# Mutating a minibinder against the methyltransferase RsmD

A phenylalanine on a surface loop, set between a proline and another phenylalanine, is the most distinctive residue of this binding site. It belongs to RsmD, the 16S rRNA (guanine(966)-N(2))-methyltransferase of Marinococcus, and the design facing it is a 64-residue minibinder. All structures here are generated by a model, and all effects on binding are predicted from them rather than measured.

Target sequence: MRVIAGELKGRRLKAVPGHGTRPTSDKVKEALFHKLGPFFSEEETVLDLFAGTGNLGIEALSRGCSSAVFVDKAQNAVKTVRTNIDAFALGARTEVYRSEASKALDRLAARGRQFDLIFFDPPYAEEKAEQLVGKILDCSMLKEEGILVWEHAAAKSAAFDERLSIFAEKNYGDTTLTILQLKGGAKNGE

Starting binder: MDEIQALLSDPNLFDSILVARFAKRGGEMSKEERIRILENLLYYYGDDPAIRERIERALEEVRQ

Backbone model:
């Protein structure tokens, strides 16, 4: 897989060894970032909470996001993210943590961290996914105009937190990307 | 409404979160910010001749 656009366009991403990781396809990534950006303001901070190869977070940096935090509990994923970050000279703009998502969120919240863009790709059968989103919102980790991108199975019936509204949802075969924002962004527009 | 704001607000040309936000900021953007936004739009959308032409007109207007 490759960085599709921006300052790192065409650079190859090292894949995570083994069958435990399924990277977002280039076609899905292109469609997602076209809807989000397609470029950013060089001030946005990113959280890639289930990072894998760092595919989405690195693309966001390439398209102009300022910095990114990558979290994954798997050692091979964290090694892969660090390899890609080093290859692209992104060290000054990134933080990488080997951690369970809940614990990483607690630590980031304790430091008052907030994000403009959160990529959220938990394992499909994970009932804890809704609890993690609740924690993100309870701790104000999604900025007021921030965007949460939830990648999930196309047959999903999961309820979204009542504080979020769907901006867009796109189905790509077995996968759905749901782009979410905080409700009440138009409070004085009534 | 100036040419950049008319361009950014056109739903037939752009369907993205960030472009919509730039459209809302209109009068708060500096000349330099406007140029940066237009140059990025040209990079990402310039393969479409109709969009390219509108972007180039907006750049001419900003750069006067």
């Amino acid at each position: 897989m490759r960085v599709i656009a921006g300052e790192l366009k065409g650079r190859r991403l090292k894949a995570v060894p083994g069958h435990g990781t399924r990277p977002t396809s280039d076609k899905v990534k292109e469609a997602l970032f076209h809807k989000l950006g397609p470029f950013f303001s060089e001030e946005e901070t990113v959280l890639d909470l289930f990072a894998g190869t760092g595919n989405l977070g690195i693309e966001a940096l390439s398209r102009g996001c300022s910095s990114a935090v990558f979290v994954d509990k798997a050692q091979n994923a964290v090694k892969t993210v660090r390899t890609n970050i080093d290859a692209f000279a992104l060290g000054a703009r990134t933080e990488v943590y080997r951690s369970e998502a809940s614990k990483a969120l607690d630590r980031l919240a304790a430091r008052g961290r907030q994000f403009d863009l959160i990529f959220f790709d938990p394992p499909y059968a994970e009932e804890k996914a809704e609890q993690l989103v609740g924690k993100i919102l309870d701790c104000s980790m999604l900025k007021e105009e921030g965007i949460l991108v939830w990648e999930h199975a196309a047959a999903k019936s999961a309820a979204f937190d009542e504080r979020l509204s769907i901006f867009a949802e796109k189905n790509y075969g077995d996968t759905t990307l749901t782009i979410l924002q905080l409700k009440g962004g138009a409070k004085n527009g009534e | 409404m100036d040419e950049i704001q008319a361009l950014l607000s056109d739903p037939n040309l752009f369907d993205s979160i960030l472009v919509a936000r730039f459209a809302k900021r209109g009068g708060e953007m500096s000349k330099e910010e406007r140029i940066r936004i237009l140059e990025n739009l040209l990079y990402y959308y310039g393969d479409d001749p109709a969009i390219r032409e509108r972007i180039e007109r907006a750049l001419e207007e900003v750069r006067q």

In the starting model, the binder's F22, on helix 2, and N40, L41 and Y44, on helix 3, gather around that phenylalanine, the target's F39. Nearby, the binder's I17 and L18 form backbone hydrogen bonds with the target's K35 and L36. Salt bridges join the binder's D15, R21 and R36 to the target's K35, E145 and E42, respectively. Each trial mutates the working design, meaning the best binder so far, and is judged against it.

Trial 1. Introduced into the working design, I17W produces a large predicted loss in binding. The binder's I17, at the start of helix 2, bonds to the backbone of the target's K35 and rests its side chain against the target's strand residues I147 and F167. With tryptophan there, the model cannot place the binder reliably. The indole is probably too bulky to fit this hydrophobic patch while the backbones stay paired, and I17 is retained.

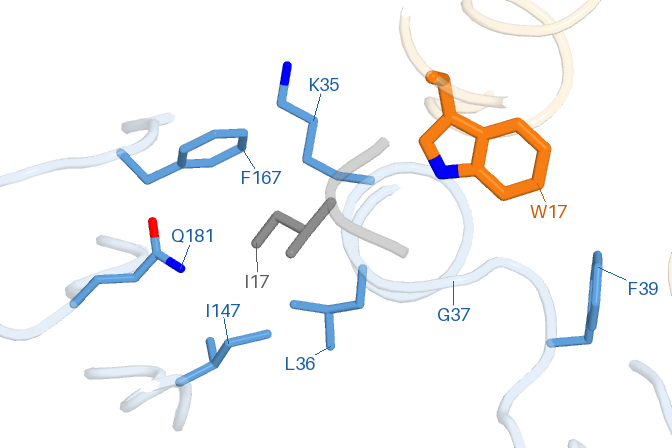
I17W laid onto the earlier pose, with the old side chain in gray, the new one in orange and target residues, including K35, I147 and F167, in blue. Throughout, dashed lines are the polar contacts of just the one model drawn; the text goes by what most predictions agree on, which may be fewer bonds.

Trial 2. Against the working design, the G26H variant roughly ties on predicted affinity. Position 26 lies in a binder loop, where neither glycine nor histidine makes lasting contact with the target. The added side chain appears to have nothing to grip or collide with, and G26 stays.

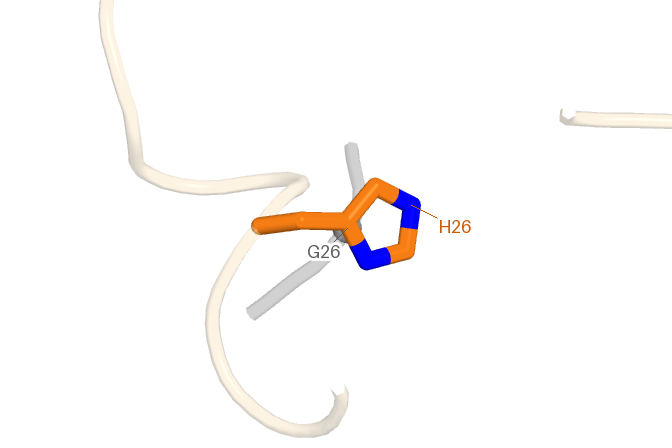
G26H on the binder, with no target residue near enough to be drawn.

Trial 3. With S16L, the binder is predicted to be much looser than the working design. Its S16, in the loop before helix 2, lies against the target's K35 and hydrogen-bonds to the backbone of the target's G37. The leucine variant has no dependable bound structure. Leucine lacks the hydroxyl and needs more room, either of which could upset this close approach to the target's backbone. The serine is kept.

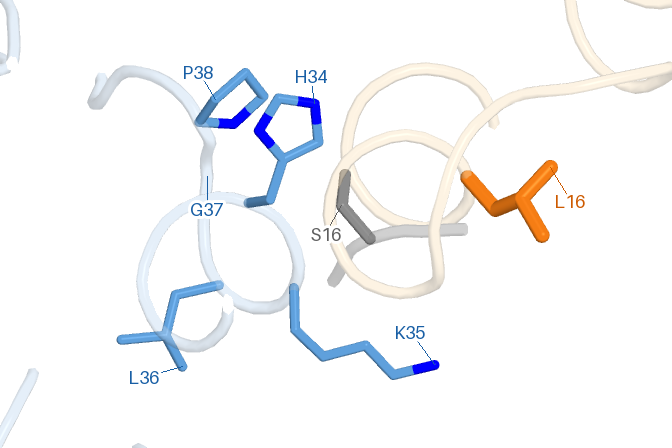
S16L laid onto the earlier pose, beside the target's K35, G37 and P38.

Trial 4. On a first look, K24R seems to help predicted binding. The binder's K24, on helix 2, has no steady partner, whereas R24 forms a salt bridge with the target's E145, which also pairs with the binder's R21. The charge is unchanged, so the gain plausibly comes from arginine's longer reach and its flat guanidinium group, which pairs well with a carboxylate. K24R enters the working design.

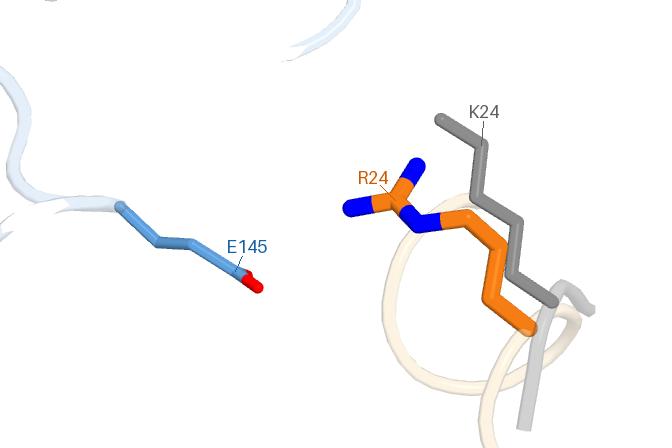
K24R and the target's E145.

Trial 5. With I17W+V19L in place, predicted binding falls sharply. Beforehand, the binder's I17 sits against the target's I147 and F167, while its neighbor on helix 2, V19, only grazes the target's G37 and P38. Afterward, no trustworthy pose emerges. I17W did comparable damage alone in trial 1, so it is the likely cause, and all that can be said of V19L is that it offers no rescue. Both are dropped.

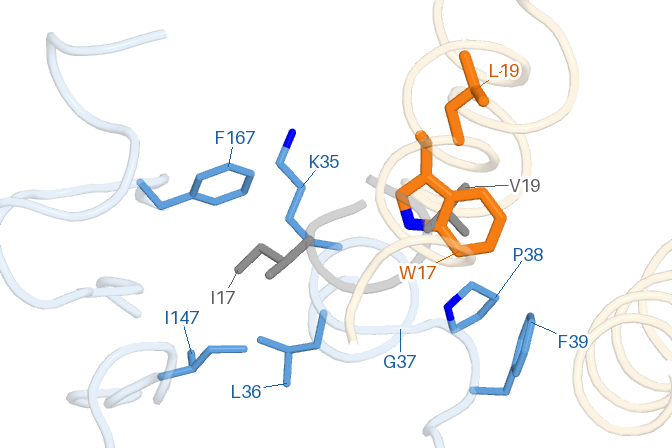
I17W+V19L laid onto the earlier pose, near the target's G37, P38, I147 and F167.

Trial 6. For I17W alone, now tried alongside R24, the computed change in binding is a large decrease. The packing of the binder's I17 against the target's I147 and F167 again gives way to an uncertain placement. The added salt bridge to the target's E145 apparently cannot make up for a poor fit here, and the working design is unchanged.

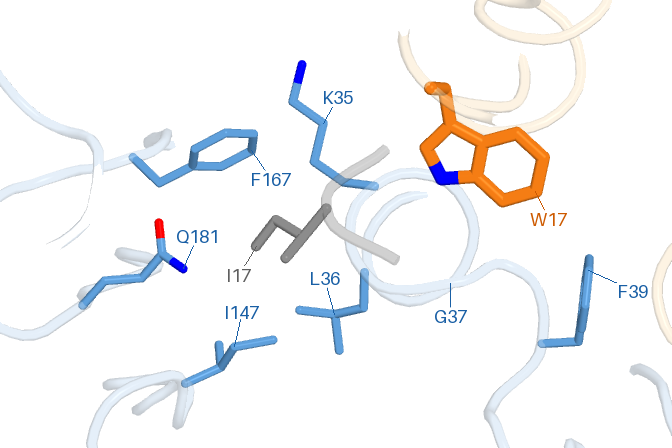
I17W laid onto the earlier pose, among the target's K35, I147, F167 and Q181.

Trial 7. Introduced together, I17M+I37V produce a large loss in modelled binding. The binder's M17 keeps the backbone bond to the target's K35 and still meets I147 and F167. On helix 3, the binder's I37 presses against the target's F39, which the shorter valine hardly reaches. The binder's L18 picks up contact with F39, but its R36 loses both packing and a salt bridge with the target's E42. This suggests a shift in how the binder sits, though neither mutation can be singled out. Neither is kept.

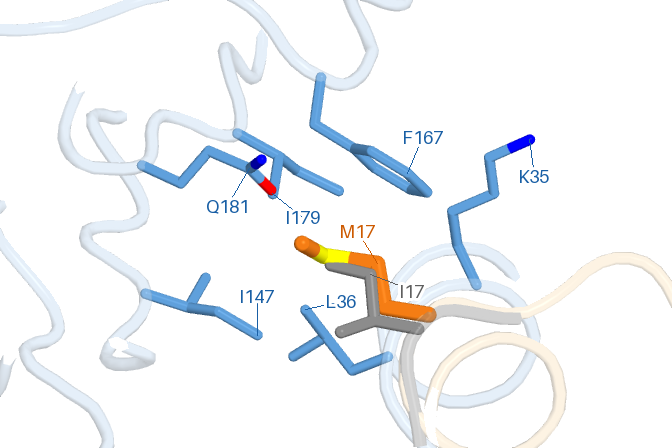
I17M with the target's K35, I147, F167 and I179.

Trial 8. Against the working design, the R36F+Y44H variant loses heavily on predicted affinity. Both positions are on the binder's helix 3. R36 bonds to the backbone of the target's F40 and pairs with E42, while Y44 covers the target's A5, P38, F39 and R63. The variant cannot be positioned with confidence. Phenylalanine has no polar group for arginine's bonds, and histidine offers less surface than tyrosine, so either or both could be responsible. The pair is discarded.

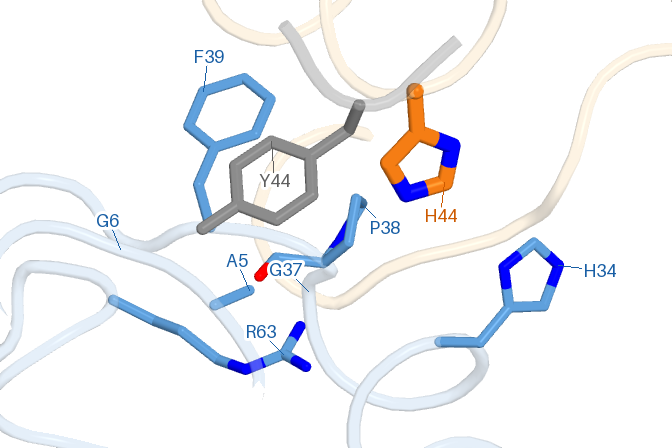
Y44H laid onto the earlier pose, near the target's A5, P38, F39 and R63.

Trial 9. With I17V+I37M, the binder is expected to be far looser than the working design. Locally, little changes: V17 keeps the bond to the target's K35 and the contacts with I147 and F167, and M37 still lies against the target's F39. As in trial 7, however, the binder's R36 lets go of the target's E42. Side-chain shape may affect the seating of the whole binder even when the immediate partners stay the same. Both isoleucines remain.

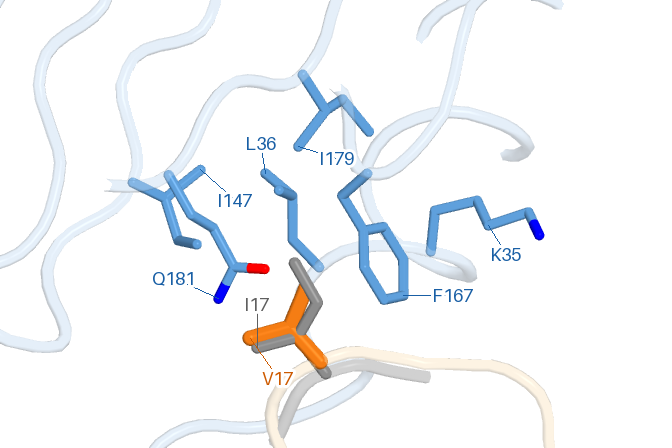
I17V with the target's K35, I147, F167 and I179.

Trial 10. At first pass, L18F+R36Y seems to improve modelled binding. The binder's F18 preserves the backbone bond to the target's L36 and the packing against G37 and F40, while trading side-chain contact with L36 for contact with E44. The binder's Y36 gives up the salt bridge to the target's E42 and the contact with S41, but lies against F39, F40 and E42 and still bonds to the F40 backbone. Tyrosine may suit this aromatic loop by offering both a ring and a hydrogen-bond donor. The credit cannot be divided, and both mutations are carried forward.

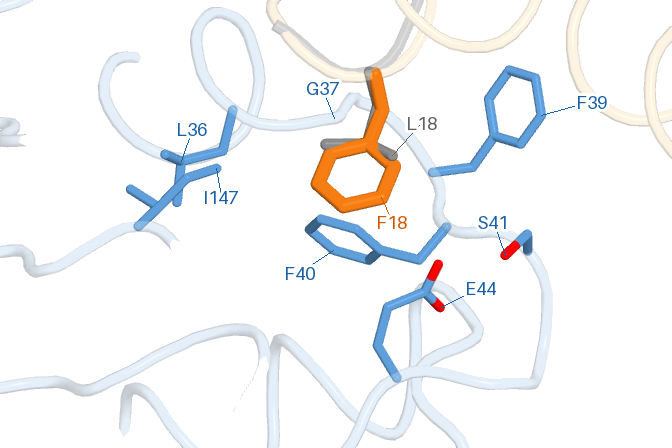
L18F with the target's L36, G37, F40 and E44.

Trial 11. With F18M in place, predicted binding rises. The binder's M18 holds the same backbone bond to the target's L36 and the same contacts with G37 and F40, but no longer touches E44. No new contact explains the gain, although a flexible side chain may settle against the loop more easily than a rigid ring. M18 joins the working design.

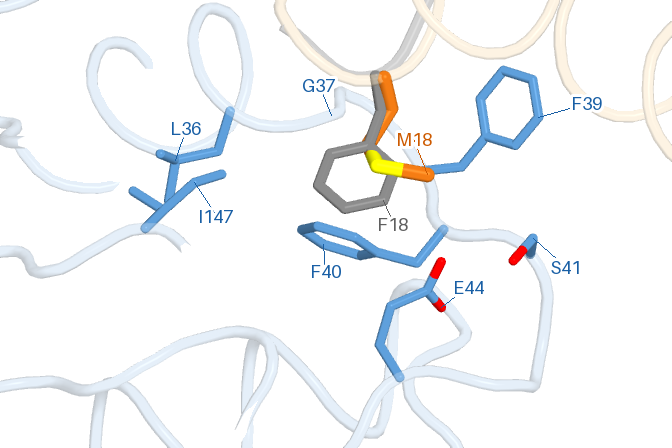
F18M with the target's L36, G37, F40 and E44.

Trial 12. Introduced into the working design, I37L produces a predicted loss in binding. Both isomers touch the target's F39 from helix 3, so the contacts do not account for the difference. Moving the branch point may give a less snug fit against the ring. I37 stays.

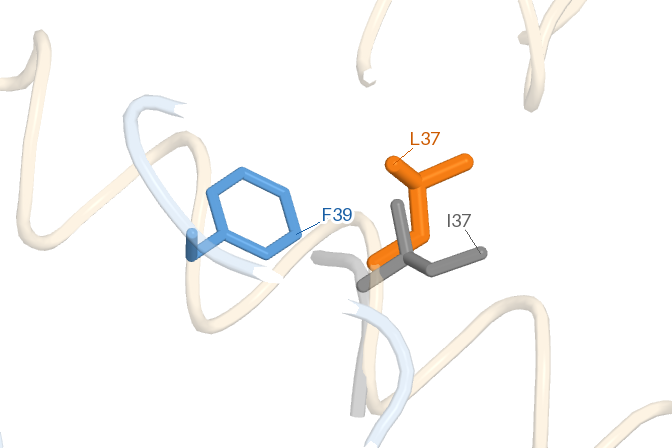
I37L beside the target's F39.

Trial 13. Against the working design, the Y44L variant loses by a wide margin on computed affinity. The binder's Y44 spans the target's A5, P38 and F39, whereas leucine reaches only P38. Farther off, the binder's S16 stops packing against the target's K35. Aromatic rings stack well on proline and phenylalanine, and this broad patch seems to need more than a hydrophobic side chain. The tyrosine is retained.

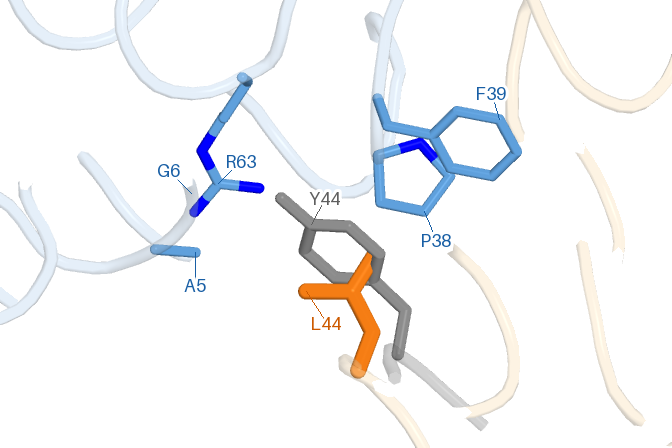
Y44L with the target's A5, P38 and F39.

Trial 14. With R24V, the model points to a much looser binder. Valine cannot form arginine's salt bridge with the target's E145, and the variant finds no convincing pose. The bridge may be only part of the reason, since the starting design docks with a lysine here that has no steady partner. Valine also removes the positive charge and is less favorable in a helix than either residue. R24 remains.

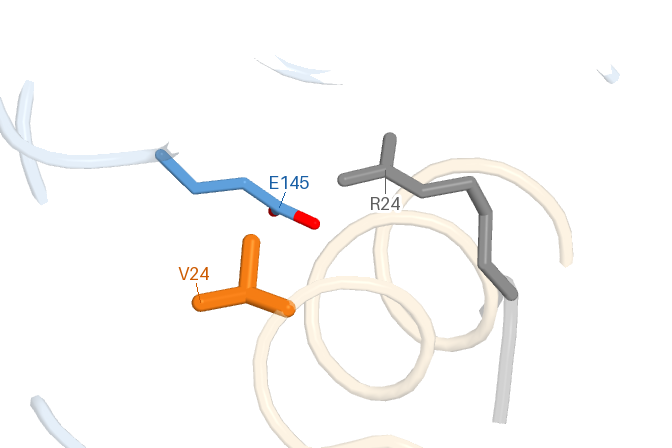
R24V laid onto the earlier pose, with the target's E145.

Trial 15. On a quick reading, D15S+Y36A seems to hurt predicted binding badly. In the working design, the binder's loop residue D15 pairs with the target's K35, and its Y36 contacts the target's F39 and E42 while bonding to the F40 backbone. The variant's placement is unreliable. Serine removes a charge and alanine removes both ring and hydroxyl, probably weakening separate parts of the interface, though their shares are unknown. Neither is adopted.

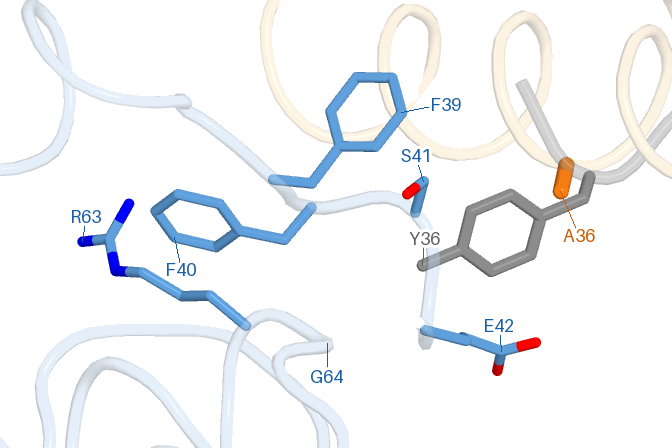
Y36A laid onto the earlier pose, near the target's F39, F40 and E42.

Trial 16. With I37M in place, modelled binding falls. Methionine only brushes the target's F39, where isoleucine sits against it. A new backbone hydrogen bond between the binder's V19 and the target's G37 does not make up the difference. Taken with trial 12, this suggests that isoleucine's compact, branched shape suits the position, and I37 is kept.

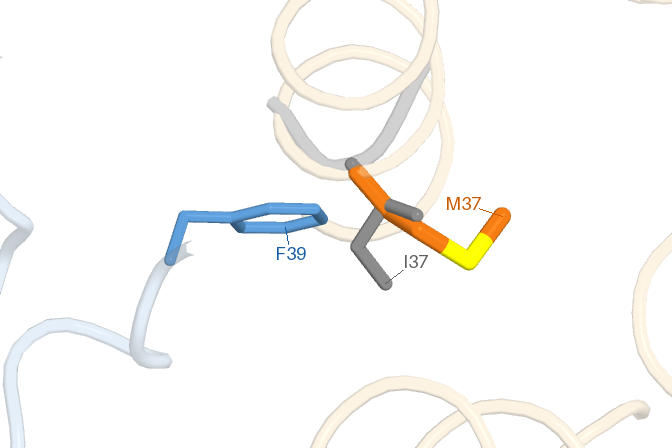
I37M beside the target's F39.

Trial 17. For D15E+M18L, the predicted change in binding is a steep decrease. Glutamate keeps the charge of the binder's D15, yet the salt bridge to the target's K35 fades to a glancing contact. L18 has the same target partners as M18, namely L36, G37 and F40. Elsewhere, the binder's I17 and I37 lose their packing against the target's L36 and F39, respectively, and its Y43 loses a hydrogen bond to the backbone of the target's G6. The contacts cast suspicion on the longer acid, but the trial does not isolate it. Both mutations are rejected.

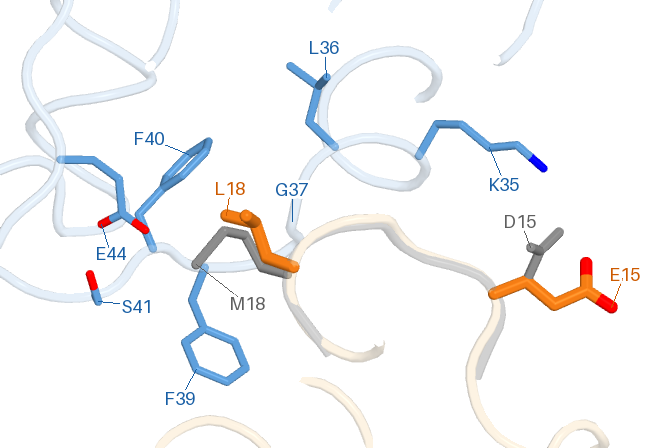
D15E+M18L with the target's K35, L36, G37 and F40.

The best design overall is the one from trial 11, which differs from the start by L18M+K24R+R36Y. It is predicted to bind far better than the starting design, and its interface is modelled with confidence.

Final binder: MDEIQALLSDPNLFDSIMVARFARRGGEMSKEERIYILENLLYYYGDDPAIRERIERALEEVRQ

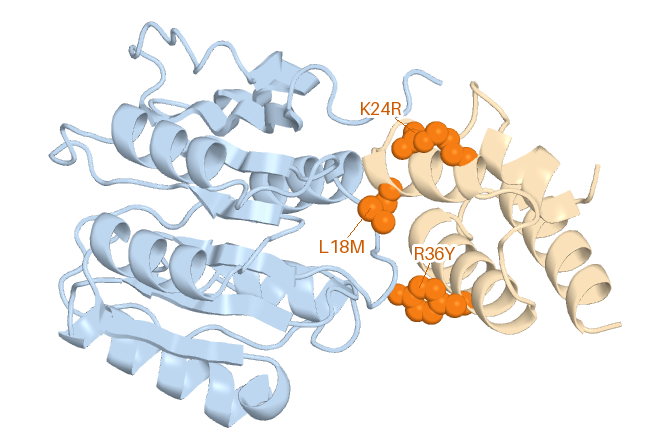
The whole final complex, with the target in pale blue, the binder in pale orange and the side chains changed by L18M+K24R+R36Y as orange spheres.

The predictions favor a binder that surrounds the target's P38, F39 and F40 with well-fitted aromatic and hydrophobic side chains. On the binder, that means a broad ring such as tyrosine at 44, isoleucine at 37, and methionine in preference to phenylalanine at 18. Tyrosine at 36 supplies packing and a hydrogen bond, although its benefit is seen only as part of a pair. The binder's F22, N40, L41 and Y45 also line this patch but are untested.

Along the target's K35, L36 and G37, the predictions favor close backbone pairing, with aspartate at binder position 15, a small polar serine at 16 and isoleucine at 17 facing the target's I147 and F167. Opposite the target's E145, they favor arginine at binder position 24, alongside R21. They argue against leucine at 16, tryptophan at 17, valine at 24 and loss of the ring at 44. They also discourage seemingly conservative swaps at 37, where shape appears to count as much as hydrophobicity.